Nanobody variants against the ChsH2 C-terminal OB-fold domain-containing protein from Leptospiraceae

Target sequence: MNTSGELGRTIPAVKCKDCGTPHPKGIAACPACGSMNLEDYEARGTGAIYTYSVNTFVPMGKHKARAPYCMAVVETDDKMRITAIVEMPDANTAKIGDKVQFKAYEDKLTPIFERV

Starting nanobody, numbered sequentially rather than by an antibody scheme: QVQLVESGGGSVQAGGSLRLSCAASGYTSGISITGWFRQAPGKEREGVAALKRSDGSTYYADSVKGRFTVSLDNAKNTVYLQMNSLKPEDTALYYCAATFYNYDVIEFALLYFYWGQGTQVTVSA

All structures and binding effects described here are computed predictions, not measurements.

1. Q: What happens when the binder's CDR3 is mutated from isoleucine 106 to phenylalanine? A: The mutation is predicted to be tolerated. Ile106 only grazes the target's Met60, whereas the ring rests against Met60 and Gly61. The added contact brings no clear gain, so the starting design stays.

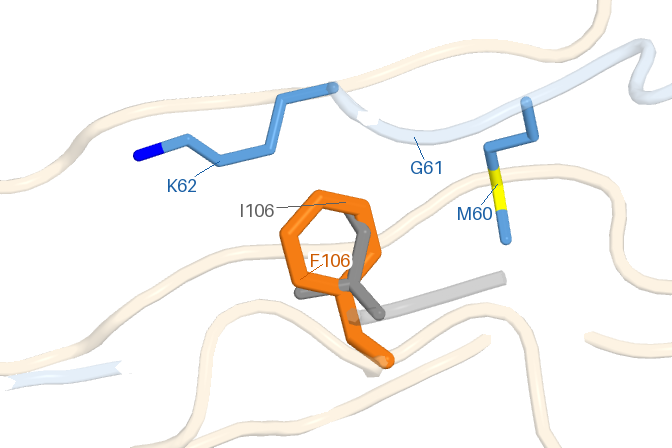
Isoleucine 106 to phenylalanine near Met60, Gly61 and Lys62, with the old side chain gray, the new one orange and target residues blue. Each close-up shows one of several predicted models, with close polar atoms joined by dashes; the text counts only contacts that most of the models share.

2. Q: How does mutating asparagine 102 to tryptophan in CDR3 fare? A: It is predicted to diminish binding. Asn102 lightly touches the target's Gly26 and Leu109. The tryptophan design has no reliable modelled placement, so a poor fit for the bulky ring is only an inference.

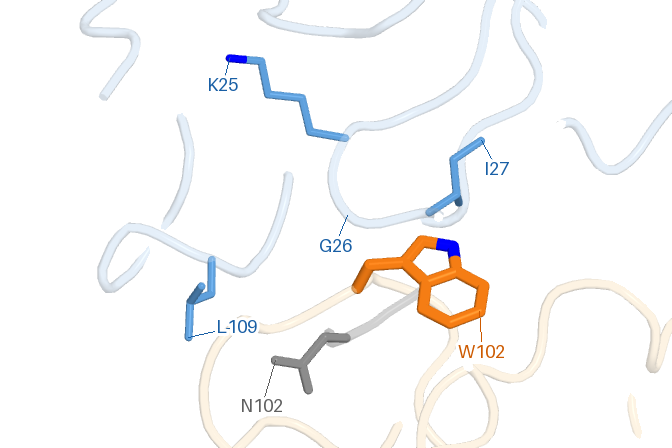
Asparagine 102 to tryptophan, with the target's Lys25, Gly26, Ile27 and Leu109.

3. Q: What follows from changing glutamate 107 to isoleucine in CDR3? A: This is predicted to be harmless. Glu107 lies against the target's Met60 and hydrogen-bonds to Tyr69, while isoleucine meets Pro59 instead. Among other shifts, binder Tyr103 gains a hydrogen bond to the backbone of target Thr83, and binder Asp62 loses its salt bridge to target Lys64. Gains and losses may cancel, and Glu107 stays.

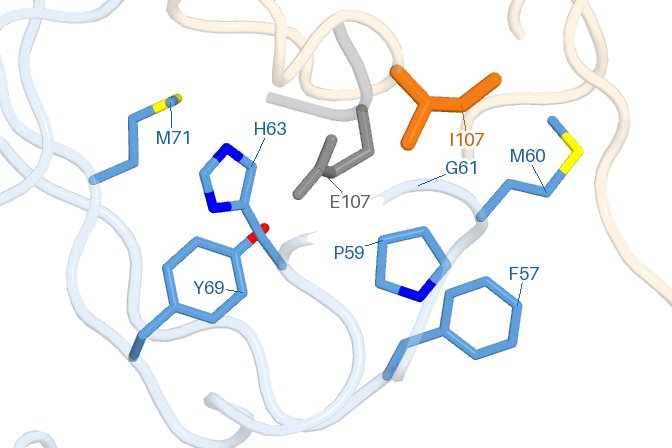
Glutamate 107 to isoleucine, with target residues including Pro59, Met60 and Tyr69.

4. Q: What is the effect of aspartate 104 to leucine in CDR3? A: It is computed to be unfavorable. Asp104 contacts the target's Lys62 and Leu109, forming a salt bridge with Lys62 and a backbone hydrogen bond to His63. The new design cannot be placed with confidence, but leucine's inability to pair with lysine's charge is a plausible cause.

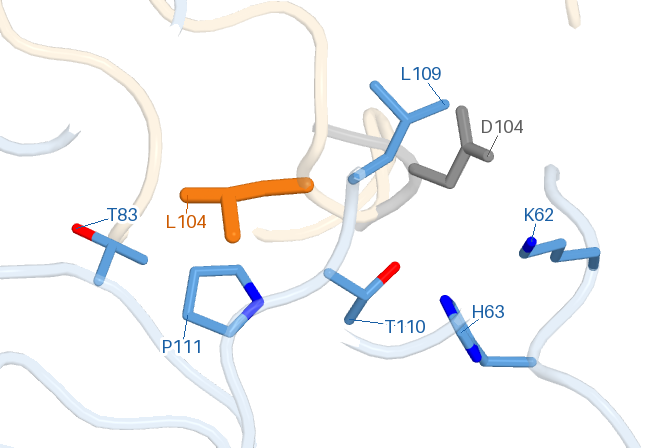
Aspartate 104 to leucine, overlaid on the earlier design's pose, near the target's Lys62, His63 and Leu109.

5. Q: How does tyrosine 101 to tryptophan in CDR3 compare? A: The mutation is predicted to be harmful. Tyr101 sits against the target's nonpolar Pro24 and Ile27. The larger ring may fit this surface less well, though its position is too uncertain to tell.

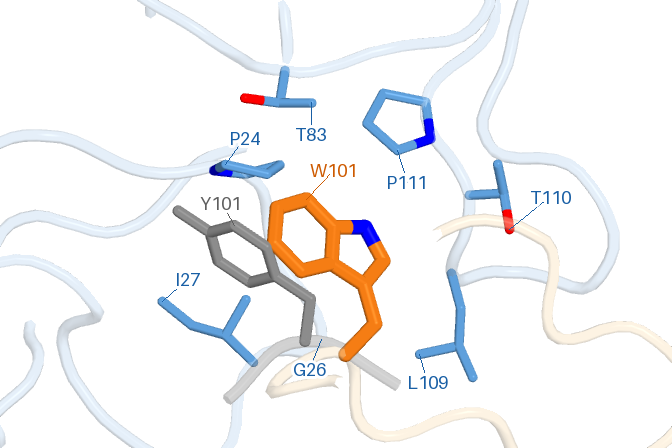
Tyrosine 101 to tryptophan, with target residues including Pro24, Gly26 and Ile27.

6. Q: What does phenylalanine 113 to glutamine do, late in CDR3? A: It is predicted to boost binding. Phe113 presses on the target's Pro31, which glutamine only brushes, so the contacts do not explain the gain. A polar side chain may simply suit this spot. The Gln113 variant becomes the best design so far.

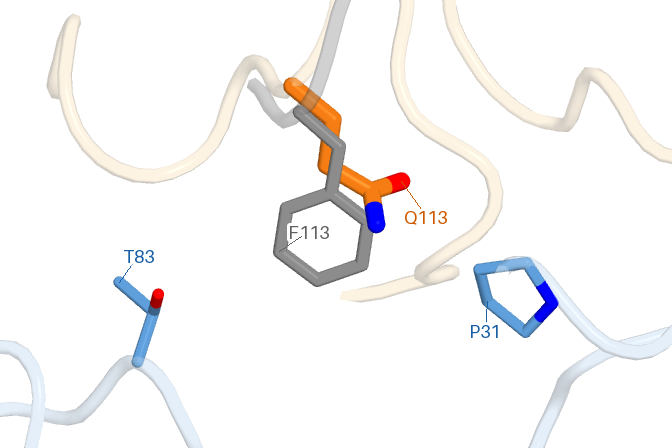
Phenylalanine 113 to glutamine, with the target's Pro31 and Thr83.

7. Q: With Gln113 in place, what comes of tyrosine 101 to glutamate in CDR3? A: This is predicted to be damaging. Tyr101 here covers the target's Pro24, Ile27 and Pro31. Glutamate keeps only Pro24 of these and adds a hydrogen bond to Thr83, while binder Tyr103 loses contact with target Pro24. The polar bond apparently cannot replace a ring on this nonpolar patch.

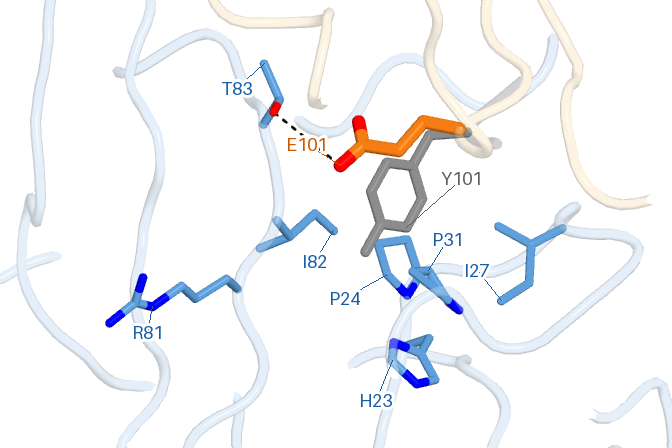
Tyrosine 101 to glutamate, near the target's Pro24, Ile27, Pro31 and Thr83.

8. Q: What about serine 29 to glycine in CDR1? A: It is computed to be neutral. Ser29 skims the target's Ala28, and glycine makes no lasting contact. Binder Leu110 also loses touch with target Tyr52, at no evident cost. The serine seems to contribute little, but the best design so far is unchanged.

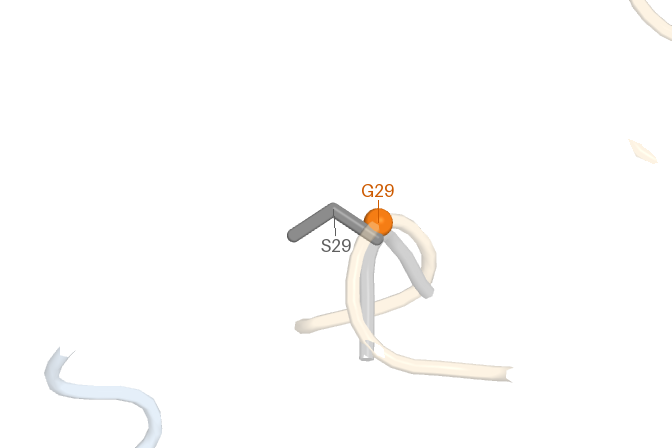
Serine 29 to glycine, with no target residue close enough to draw.

9. Q: How does phenylalanine 100 to leucine in CDR3 turn out? A: It is predicted to diminish binding. Phe100 spans the target's Ala29, Cys30 and Pro31, but leucine reaches only Pro31. The binder's Tyr27 and Tyr114 also lose their hydrogen bonds to the target backbone at Cys33 and Pro31, respectively. The broad ring probably helps seat this whole target loop.

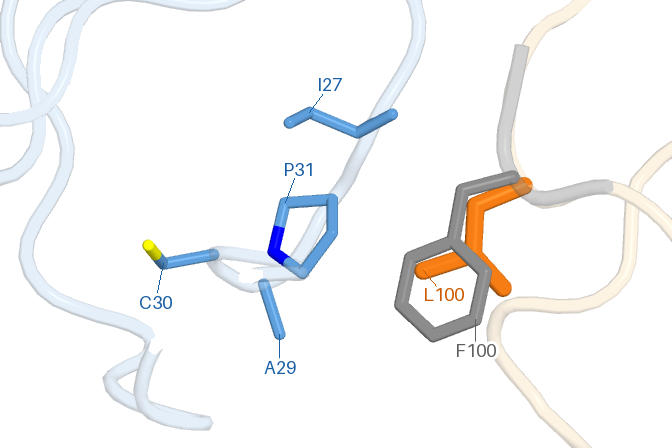
Phenylalanine 100 to leucine, with the target's Ile27, Ala29, Cys30 and Pro31.

10. Q: What results from isoleucine 106 to proline in CDR3? A: The mutation is predicted to be advantageous. Ile106 now leans on the target's Gly61, while proline only grazes Met60 and Gly61. Binder Asn102 gains contact with target Leu109, and binder Tyr103 meets target Thr110 and hydrogen-bonds to the Thr83 backbone, although the binder's Tyr27 and Asp104 give up some contact. Proline restricts the backbone and may favor a useful loop shape. Pro106 is carried forward.

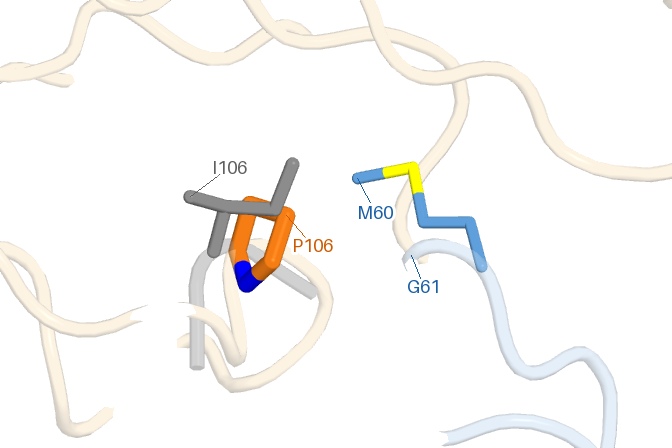
Isoleucine 106 to proline, with the target's Met60 and Gly61.

11. Q: With Pro106 and Gln113 present, how does tyrosine 101 to tryptophan fare? A: It is predicted to be severely damaging. Tryptophan still touches the target's Pro24 and Ile27 but lacks tyrosine's contact with Pro31 and hydrogen bond to His23. The contacts that binder Asn102 and Tyr103 gained in design 10 also vanish, suggesting that the larger ring disturbs its neighbors.

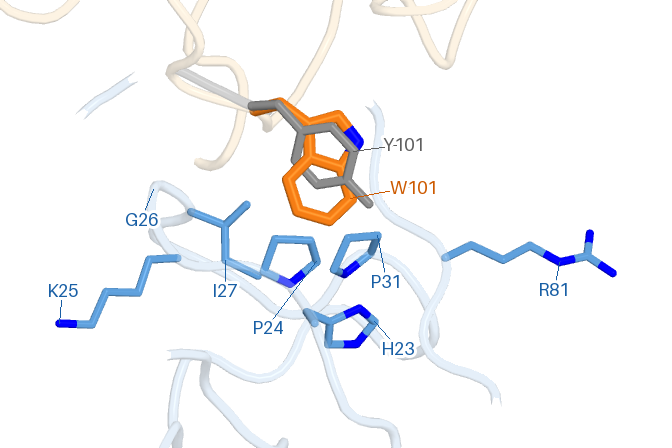
Tyrosine 101 to tryptophan, near the target's His23, Pro24, Ile27 and Pro31.

12. Q: What is the effect of phenylalanine 108 to proline in CDR3? A: It is computed to be favorable. Proline keeps phenylalanine's contacts with the target's Asn55, Tyr69 and Met71, dropping Cys70. Binder Tyr59 gains contact with target Met60, while binder Tyr101 lets go of target His23 and Pro31, and binder Asn102 of target Leu109. A stiffer loop that still covers these strands may outweigh the losses. Pro108 joins the best design so far.

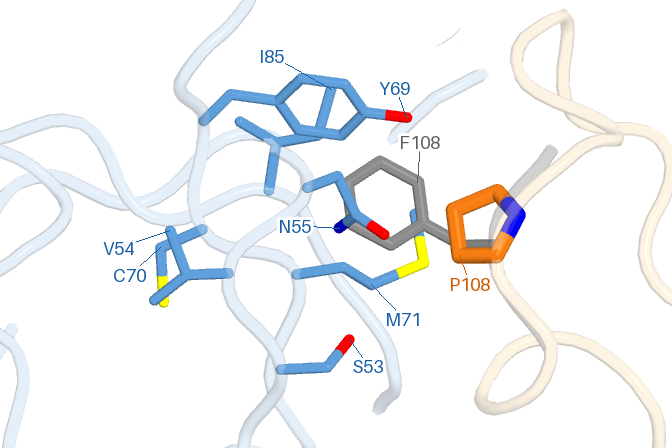
Phenylalanine 108 to proline, near the target's Asn55, Tyr69, Cys70 and Met71.

13. Q: What does tyrosine 59 to asparagine do in CDR2? A: It is predicted to be harmful. Tyr59 lies against the target's Met60 and Gly61, which asparagine scarcely reaches. A short polar side chain is probably a poorer partner for methionine than an aromatic ring.

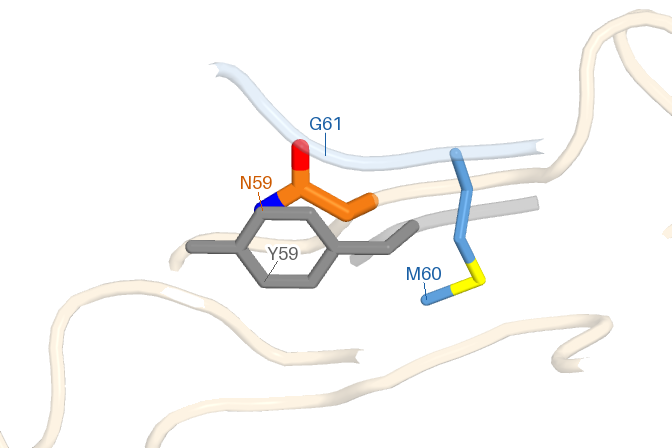
Tyrosine 59 to asparagine, with the target's Met60 and Gly61.

14. Q: How does glutamate 107 to aspartate in CDR3 compare? A: It is predicted to diminish binding sharply. Glu107 contacts the target's Val58 and Met60 and hydrogen-bonds to Tyr69, whereas the aspartate design yields no dependable structure. Since isoleucine is tolerated in design 3, losing that bond is unlikely to be the whole cause. The shorter chain may hold its charge too near nonpolar surface.

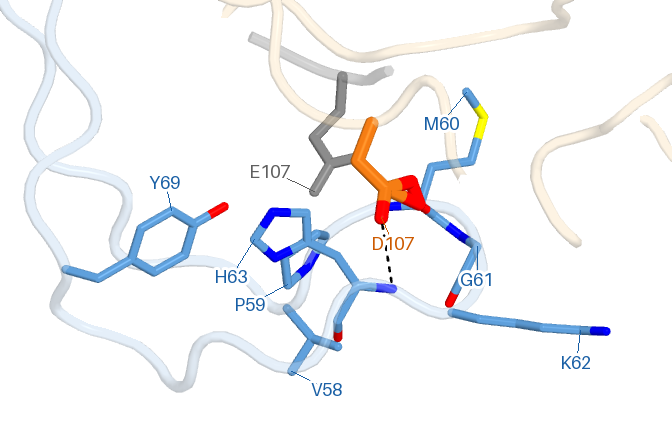
Glutamate 107 to aspartate, with target residues including Val58, Met60 and Tyr69.

15. Q: What follows from asparagine 102 to glutamine in CDR3? A: This is computed to be unfavorable. Where asparagine makes only glancing contact, glutamine hydrogen-bonds to the target's Gly26 backbone and rests on Leu109. However, binder Tyr59 leaves target Met60 and Gly61, and binder Glu107 loses its bond to target Tyr69. Extra length here may shift the binder at a cost elsewhere.

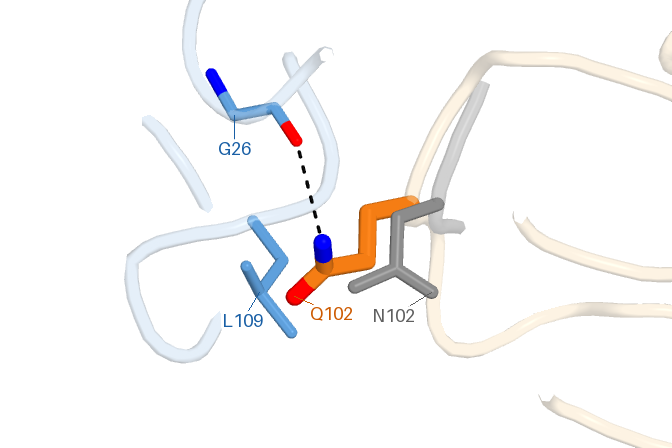
Asparagine 102 to glutamine, with the target's Gly26 and Leu109.

The best design overall is design 12, carrying Pro106, Pro108 and Gln113. It is predicted to bind far better than the start, with moderate confidence in its modelled interface.

Its sequence: QVQLVESGGGSVQAGGSLRLSCAASGYTSGISITGWFRQAPGKEREGVAALKRSDGSTYYADSVKGRFTVSLDNAKNTVYLQMNSLKPEDTALYYCAATFYNYDVPEPALLYQYWGQGTQVTVSA

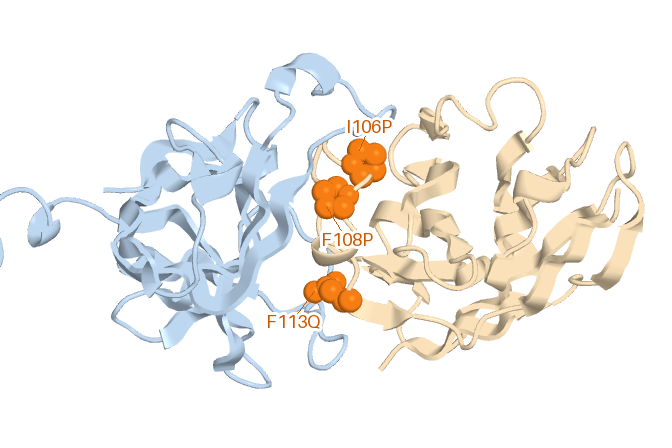
The final complex, with the target pale blue, the binder pale orange and side chains that differ from the start as orange spheres.

Against this target, the predictions favor an interface led by CDR3, with aromatic side chains on the target's loops: binder Phe100 on Ala29 to Pro31, Tyr101 on Pro24 and Ile27, and CDR2's Tyr59 on Met60 and Gly61. They also favor binder Asp104 opposite target Lys62, glutamate or isoleucine at 107, prolines at 106 and 108, and glutamine over phenylalanine at 113. The binder's Tyr27, Tyr103 and Tyr114 hydrogen-bond to the target backbone, Val105 and Leu110 supply nonpolar contact, and Asp62 pairs with target Lys64, though none of these is varied here.

The predictions disfavor enlarging binder residue 102, placing tryptophan or glutamate at 101, shrinking the rings at 59 or 100 to smaller side chains, putting leucine at 104, and shortening 107 to aspartate. The fit of the whole loop appears to matter more than extra contact at any one position.